# Nanobody design against a DUF3820 family protein from Oceanimonas

Target sequence: MAESVLPGLDQAGLLRIIRKPMPYGKYRGQPLLRLPLAYLCWMERKGWPEGALGAELALIYELKHNGLDQALYGWVRPEQQG

Starting nanobody, numbered sequentially along the chain: QVQLQESGGGLVQAGGSLRLSCAASGNILLIIEMGWYRQAPGKERELVASIVLEDNTNYADSVKGRFTISRDNAKNTVYLQMNSLKPEDTAVYYCAAYIVQRTPNNPDHLVVRGYWGQGTQVTVSS

Modelled complex:
Amino acid sequence: MAESVLPGLDQAGLLRIIRKPMPYGKYRGQPLLRLPLAYLCWMERKGWPEGALGAELALIYELKHNGLDQALYGWVRPEQQG
Amino acid sequence: QVQLQESGGGLVQAGGSLRLSCAASGNILLIIEMGWYRQAPGKERELVASIVLEDNTNYADSVKGRFTISRDNAKNTVYLQMNSLKPEDTAVYYCAAYIVQRTPNNPDHLVVRGYWGQGTQVTVSS
Repeated sequence: MAESVLPGLDQAGLLRIIRKPMPYGKYRGQPLLRLPLAYLCWMERKGWPEGALGAELALIYELKHNGLDQALYGWVRPEQQG
Repeated sequence: QVQLQESGGGLVQAGGSLRLSCAASGNILLIIEMGWYRQAPGKERELVASIVLEDNTNYADSVKGRFTISRDNAKNTVYLQMNSLKPEDTAVYYCAAYIVQRTPNNPDHLVVRGYWGQGTQVTVSS
């Protein structure tokens, strides 16, 4: 049984999700926020994975669908290297 | 099922100040972004200021240095402090927010929705 997938989402929880590395697939190791929208659309049609990852990916999809990812990229790279 | 309620508008002389407030209520899990837009008669609605989470702010060039956006997450409220007001700032000011919500039928499914307030008039007399 999966733990409560997103029991209470606050800012710290959101930041953890957007930074989480994709555990498999074509974009393995990429922060979830950086997954391409087209890839997420494909996953949505196929069905999200069970458990926490599926709920997290669905949230990323919602953020990108609303165009919010650009405003959040600064949090995915905690330090700018020039 | 989310309401954004603006307040603080009114009539003020040029050079004066106003502080707008926008309180969000309803089915809110997390507010990703809040902002202020304005629309003067005969013009298109334009972004004035926005804030993502607590500290990623963006301002229109025409208001930089004069307006400050801030938010109080405990109250789900965003503020716009408007200083050194000019007649050109006259407009209806709208609050907007992107909000994470739980779906009614599946609480493990979250959605992100955009909402607008009804607007508050700001009039700056010369």

All structures and effects described here are predictions from a structural model, plausible but not checked by experiment.

## Round 1: E54N and D55L

E54N and D55L, neighbours in the binder's CDR2, are together predicted to diminish binding. The original acids only graze target Q11 and W75, respectively. The variant docks differently, with N54 finding no lasting partner and L55 brushing target A58. Such faint contacts do not explain the loss. The starting sequence remains the working design.

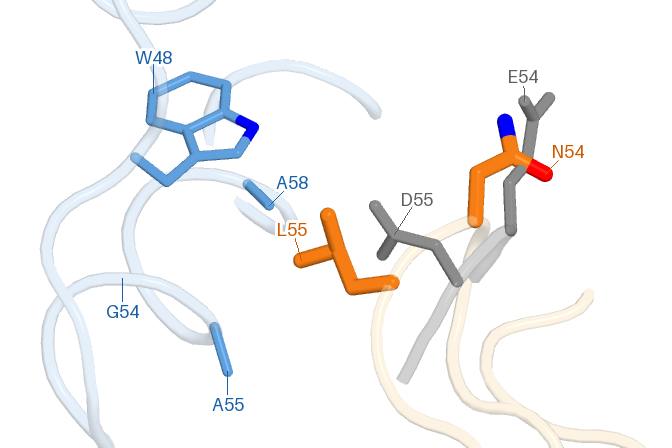
D55L and E54N with target W48, G54, A55 and A58, the old binder overlaid on the new pose; old side chains are gray, new ones orange and target residues blue. In every panel, a dashed line is a polar contact in that particular model; the text counts only contacts that most of the models share.

## Round 2: E54S and R102F

Combining E54S in CDR2 with R102F in CDR3 is expected to reduce affinity sharply. The variant has no reliable docked position. E54 offers little contact to lose, but R102 hydrogen-bonds to the backbone of target L6 and P7, which a phenylalanine side chain cannot do. That may contribute, though neither replacement is isolated. Both are dropped.

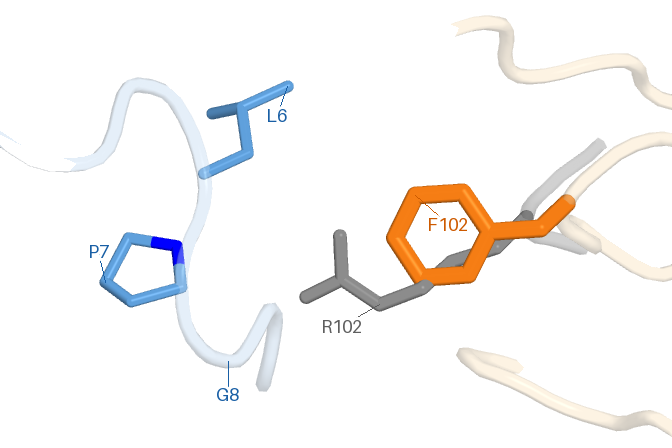
R102F with target L6, P7 and G8, the variant overlaid on the earlier pose.

## Round 3: L30R and V112P

L30R in CDR1 and V112P in CDR3 are predicted to destabilize the complex severely. L30 normally lies against target L9, D10 and L14, while V112 forms backbone hydrogen bonds with target E62 and N66. Arginine brings charge to a largely oily patch, and proline removes a backbone hydrogen-bond donor. Either could explain why the model cannot place this variant with confidence. Neither is kept.

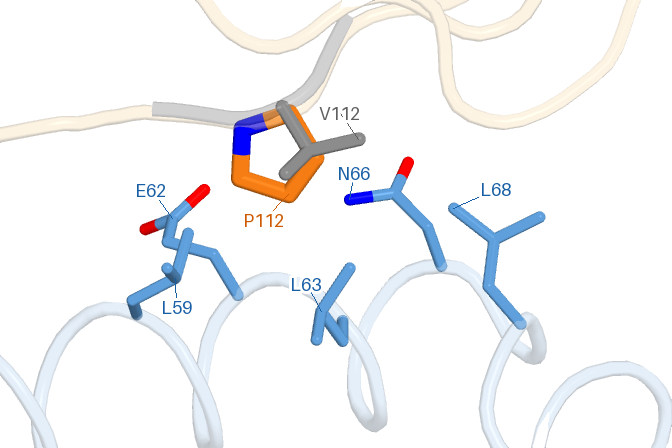
V112P with target L59, E62, L63, N66 and L68, the variant overlaid on the earlier pose.

## Round 4: I32N

On its own, I32N in CDR1 is predicted to be strongly deleterious. The isoleucine nestles against target L63 and L68, and with asparagine no dependable pose emerges. Leucine side chains offer an amide no hydrogen-bond partners, so this site probably needs a hydrophobic residue. The working design keeps I32.

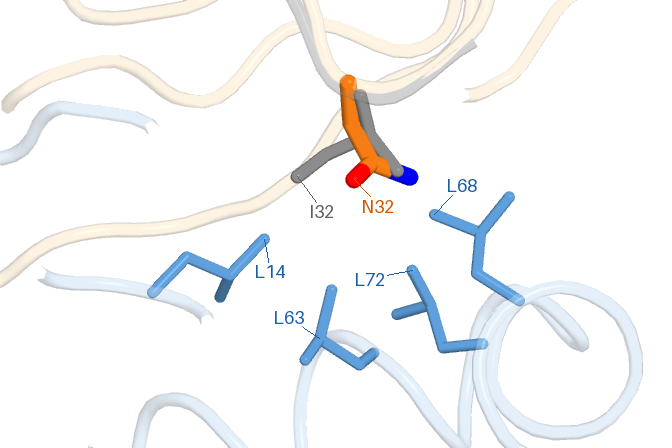
I32N with target L14, L63, L68 and L72, the variant overlaid on the earlier pose.

## Round 5: V100I and L110P

V100I and L110P, both in CDR3, are predicted to boost binding. I100 retains valine's contact with target L9 and, being a carbon larger, also reaches L59. P110 rests on target L6 as leucine did, and the binder's D108 gains a hydrogen bond to target S4. Fuller hydrophobic packing and a stiffer loop are both plausible causes. The pair enters the working design.

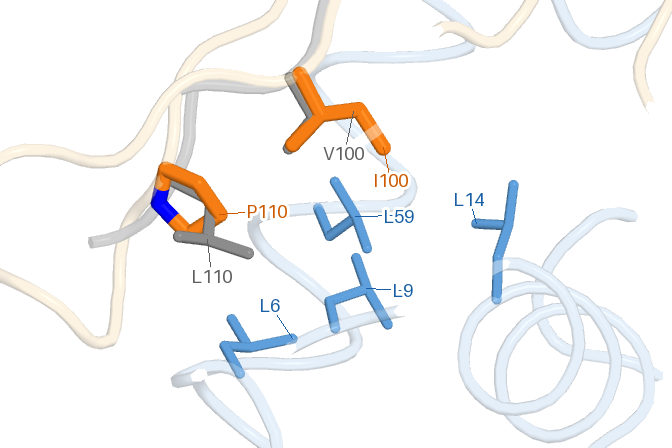
L110P and V100I with target L6, L9, L14 and L59.

## Round 6: V52F and D108Y

With V52F in CDR2 and D108Y in CDR3, the nanobody is predicted to bind far worse. V52 fits against target A71 and W75, where a phenyl ring may be too bulky, and Y108 replaces the aspartate that bonds to target S4. The variant's placement is too uncertain to show which matters, and both are discarded.

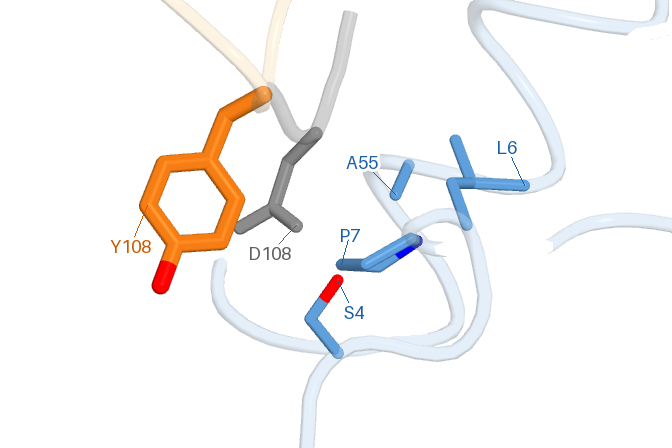
D108Y with target S4, L6, P7 and A55, the variant overlaid on the earlier pose.

## Round 7: E54F and D108L

E54F in CDR2, paired with D108L in CDR3, is expected to reduce affinity. Where glutamate meets only target Q11, F54 adds L15, L72 and W75, and both its backbone and the binder's framework R71 hydrogen-bond to Q11. However, the binder's V52 and L53 lose target W75, and L53 also loses L72, so the ring seems to displace its neighbours. L108 trades the bond to target S4 for glancing contacts. The pair is rejected.

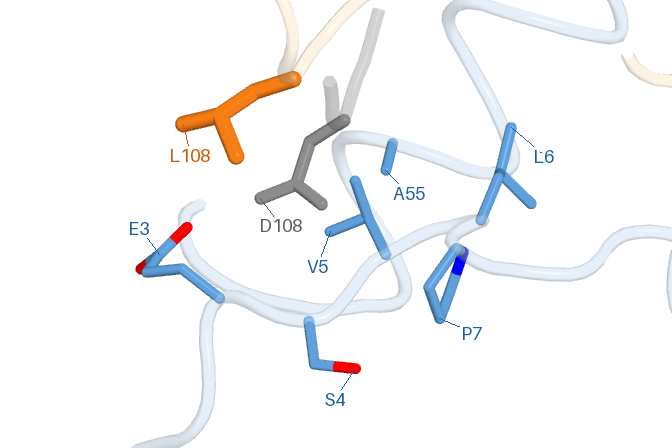
D108L with target E3, S4, V5, L6, P7 and A55.

## Round 8: L29K and R102Q

L29K in CDR1 and R102Q in CDR3 are predicted to be deleterious together. K29 still leans on target L9, as leucine does. R102 only skims target P7 and G8 in this comparison, and the shorter Q102 has no consistent partner. These small contact changes leave the cause unclear. The working design is unchanged.

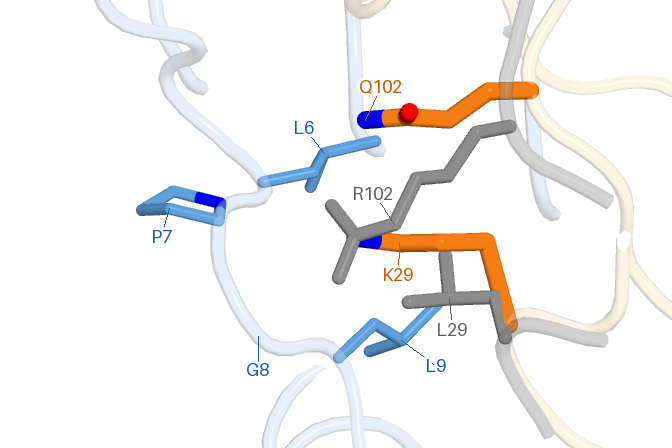
L29K and R102Q with target L6, P7, G8 and L9.

## Round 9: H109L and P110A

The adjacent CDR3 replacements H109L and P110A are predicted to destabilize the complex. H109 contacts target W48, A55 and A58, of which L109 retains only A55. A110 loosens proline's hold on target L6. Farther away, the binder's L29, V52 and L53 lose target L9, W75 and L72, respectively, suggesting that changes in this loop affect how the whole nanobody sits. The pair is not adopted.

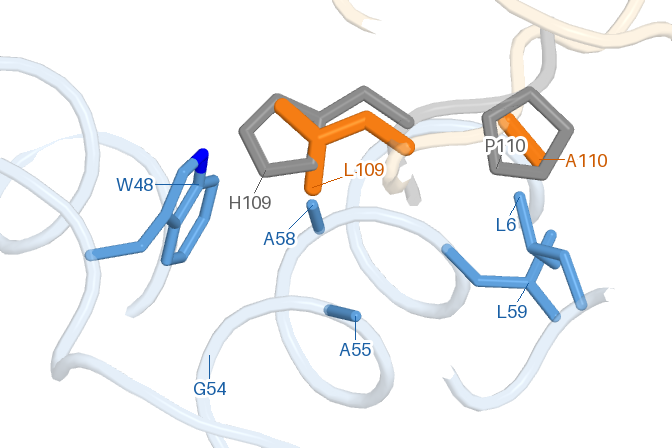
H109L and P110A with target L6, W48, G54, A55, A58 and L59.

## Round 10: Y98H and T103R

Y98H and T103R, both in CDR3, are expected to enhance affinity. H98 preserves tyrosine's contacts with target N66 and L68 using a smaller ring. T103 has no regular partner, whereas the long, positive R103 forms a salt bridge with target E62. That bridge is an attractive explanation, but the histidine may contribute too. Both join the working design.

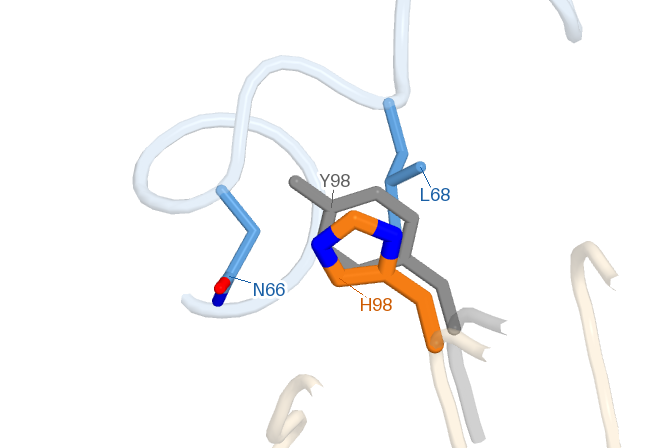
Y98H with target N66 and L68.

## Round 11: R102D and V111H

Introducing R102D and V111H into CDR3 is predicted to diminish binding. R102 lies against target P7 and hydrogen-bonds to the backbone of L6 and P7, while D102 merely brushes S4. Aspartate is short and cannot donate hydrogen bonds to backbone carbonyls. H111 also weakens valine's contact with target E62. Either loss could matter, and both original residues stay.

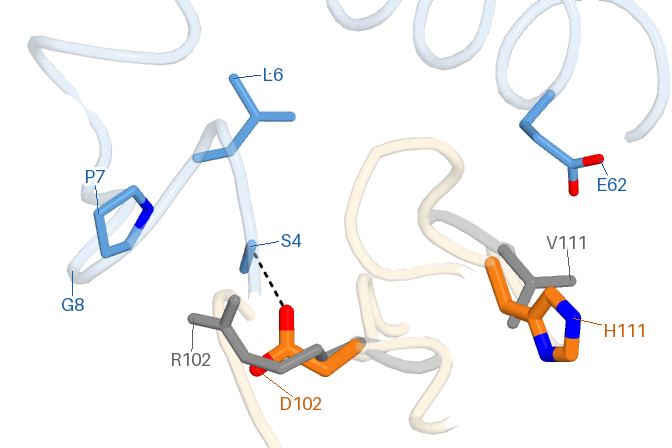
R102D and V111H with target S4, L6, P7, G8 and E62.

## Round 12: H109L

H109L in CDR3, this time alone, is predicted to be beneficial. Leucine keeps histidine's contact with target W48 and gives up A55 and A58, while the binder's P110 gains A58. An oily side chain may suit the tryptophan and let the proline settle closer. This points to P110A as the liability in round 9, although the background has since changed. L109 is carried forward.

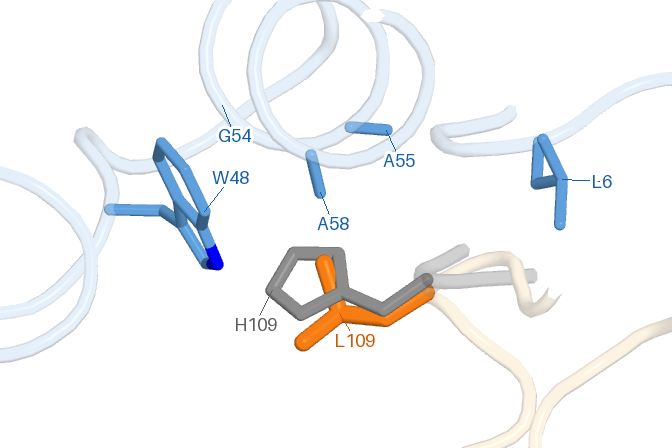
H109L with target L6, W48, G54, A55 and A58.

## Round 13: D108E

Lengthening the CDR3 acid with D108E is predicted to be neutral. D108 now only grazes target V5, L6 and A55, and E108 is similarly loose against L6 and A55. The binder's R102 exchanges its backbone hydrogen bond with target L6 for contact with P7. Position 108 appears peripheral, and the working design keeps aspartate.

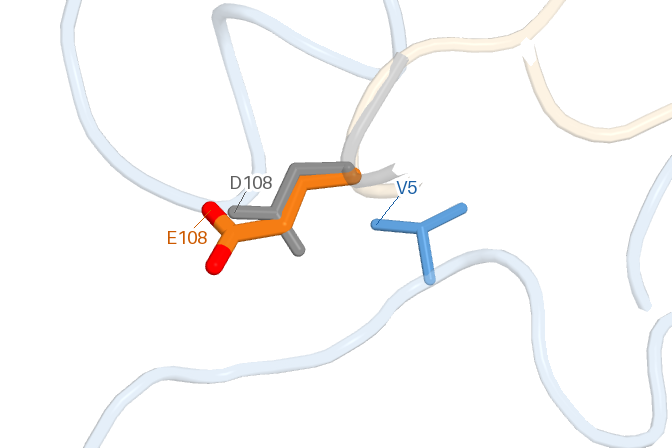
D108E with target V5.

## Round 14: P110H

The nanobody is predicted to bind worse with P110H in CDR3. Proline fits among target L6, A58 and L59, whereas histidine meets L6 and L9 and leaves the helical residues. The binder's I32, L53 and R102 also lose packing against target L63, L14 and L6, respectively. Proline's compact, rigid ring probably seats the loop better, and it is retained.

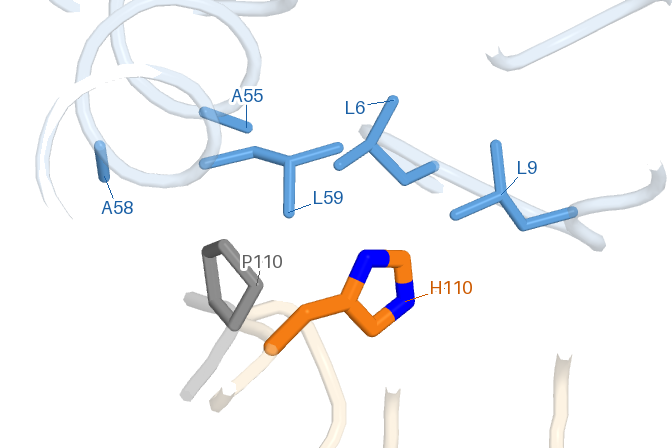
P110H with target L6, L9, A55, A58 and L59.

## Round 15: L53F and V112Y

L53F in CDR2 and V112Y in CDR3 are expected to reduce affinity greatly. F53 keeps target L14, L72 and W75 but loses Q11. Y112 shifts its packing from target E62 toward L68, retaining the backbone hydrogen bond to E62 but not to N66. The binder's E33 loses target L68, and its N56 loses A71 and W75. The larger rings may crowd the interface, and neither is kept.

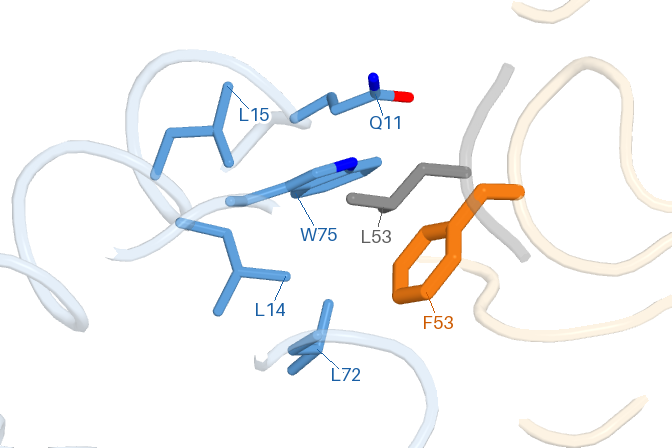
L53F with target Q11, L14, L15, L72 and W75.

## Round 16: D108Y and V112K

Together, D108Y and V112K in CDR3 are predicted to destabilize the complex severely. The pose shifts, with Y108 settling on target L6 and K112 on L68. Valine's backbone hydrogen bonds to target E62 and N66 disappear, as does the packing of the binder's I32 against target L63 and L68. New contacts elsewhere apparently cannot compensate for these anchors. Both replacements are dropped.

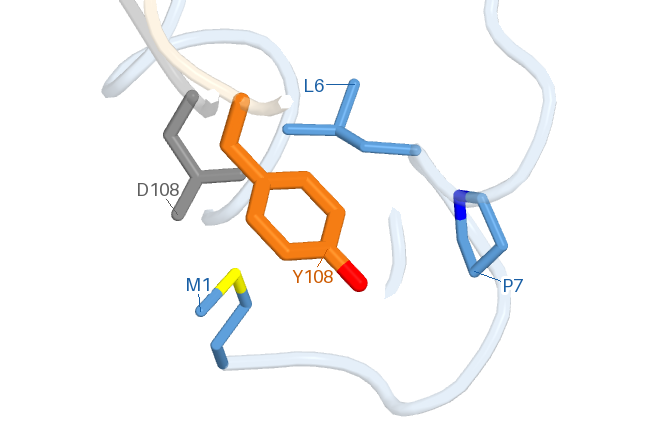
D108Y with target M1, L6 and P7, the old binder overlaid on the new pose.

## Round 17: L53G

Removing a CDR2 side chain with L53G is predicted to diminish binding. Leucine fills the space among target Q11, L14, L72 and W75, while glycine only skims Q11 and W75. The binder's N56 also loses target W75, and R102 its hydrogen bond to target L6. An unfilled hydrophobic patch is the likely cost, so L53 stays.

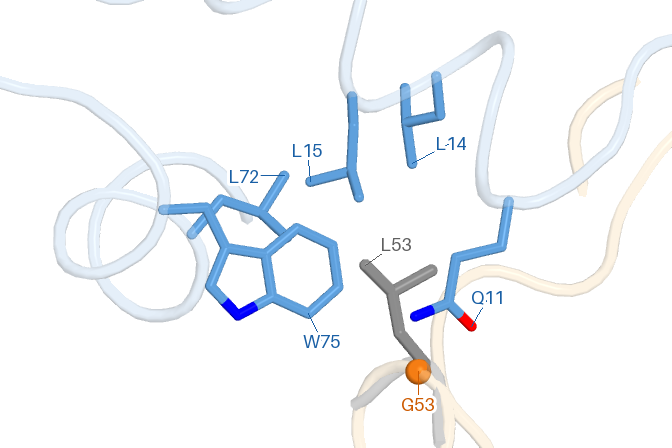
L53G with target Q11, L14, L15, L72 and W75.

## Round 18: N56Q and D108Y

N56Q in CDR2 with D108Y in CDR3 is predicted to leave binding about the same. Glutamine preserves asparagine's hydrogen bond to the backbone of target A71 and its contact with W75. Y108 stays loosely engaged, although the binder's R102 loses target L6 and its E33 loses target L68. Tyrosine's apparent tolerance here implicates V52F and V112K in rounds 6 and 16. The working design stands.

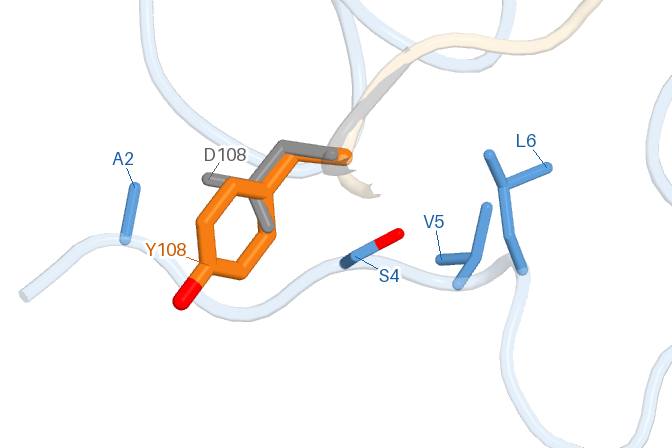
D108Y with target A2, S4, V5 and L6.

## Round 19: D108E and L109V

D108E and L109V in CDR3 are predicted to be deleterious. E108 gains a hydrogen bond to target S4, but the shorter V109 loses target W48 and only brushes L6 and A58. Since D108E alone is predicted to be neutral in this background, the lost tryptophan contact is the likelier cause. Neither is adopted.

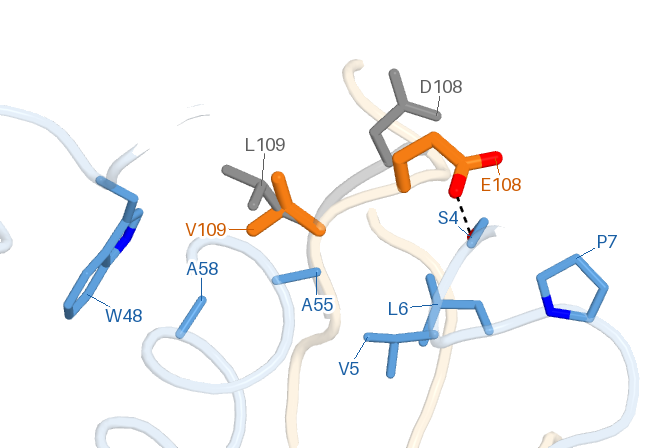
D108E and L109V with target S4, V5, L6, P7, W48, A55 and A58.

## The final design

The best design overall is the one from round 12, carrying Y98H, V100I, T103R, H109L and L110P, all in CDR3. It has a confidently modelled interface and is predicted to bind far better than the start.

Final sequence: QVQLQESGGGLVQAGGSLRLSCAASGNILLIIEMGWYRQAPGKERELVASIVLEDNTNYADSVKGRFTISRDNAKNTVYLQMNSLKPEDTAVYYCAAHIIQRRPNNPDLPVVRGYWGQGTQVTVSS

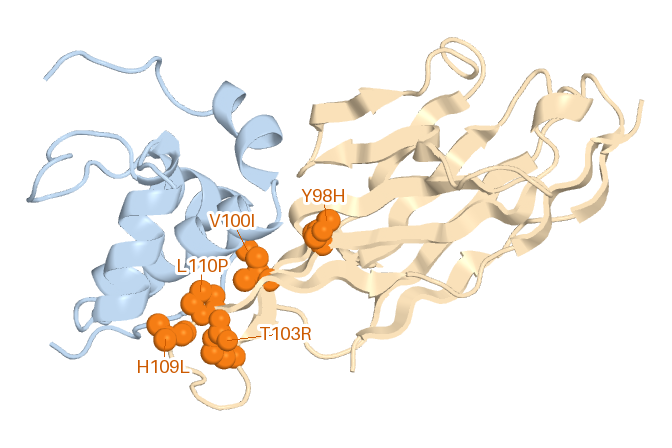
The final complex, with the target pale blue, the binder pale orange and side chains that differ from the start as orange spheres.

## What this target wants from a binder

The predictions favor aliphatic side chains of moderate size against the target's hydrophobic surface. Single replacements give the clearest support: the binder's I32 against target L63 and L68, L53 against L14, L72 and W75, L109 against W48, and P110 among L6, A58 and L59. Paired replacements also favor the binder's L30 against target L9 and L14, V52 against A71 and W75, and I100 against L9 and L59.

Polar contacts complete the modelled interface. The binder's V112 makes backbone hydrogen bonds with target E62 and N66, and every variant that replaces it fares far worse, though always alongside another change. The predictions also favor H98 beside target N66 and L68, R103 opposite target E62, R102 along the target's backbone near L6, and an amide at binder position 56 for the backbone of target A71. Binder position 108 appears comparatively permissive.

The predictions argue against a polar residue at binder position 32, removing the side chain at 53, shortening it at 109, or replacing P110. More tentatively, they disfavor aromatic rings at 52 to 54, especially where new contacts come at the expense of established ones.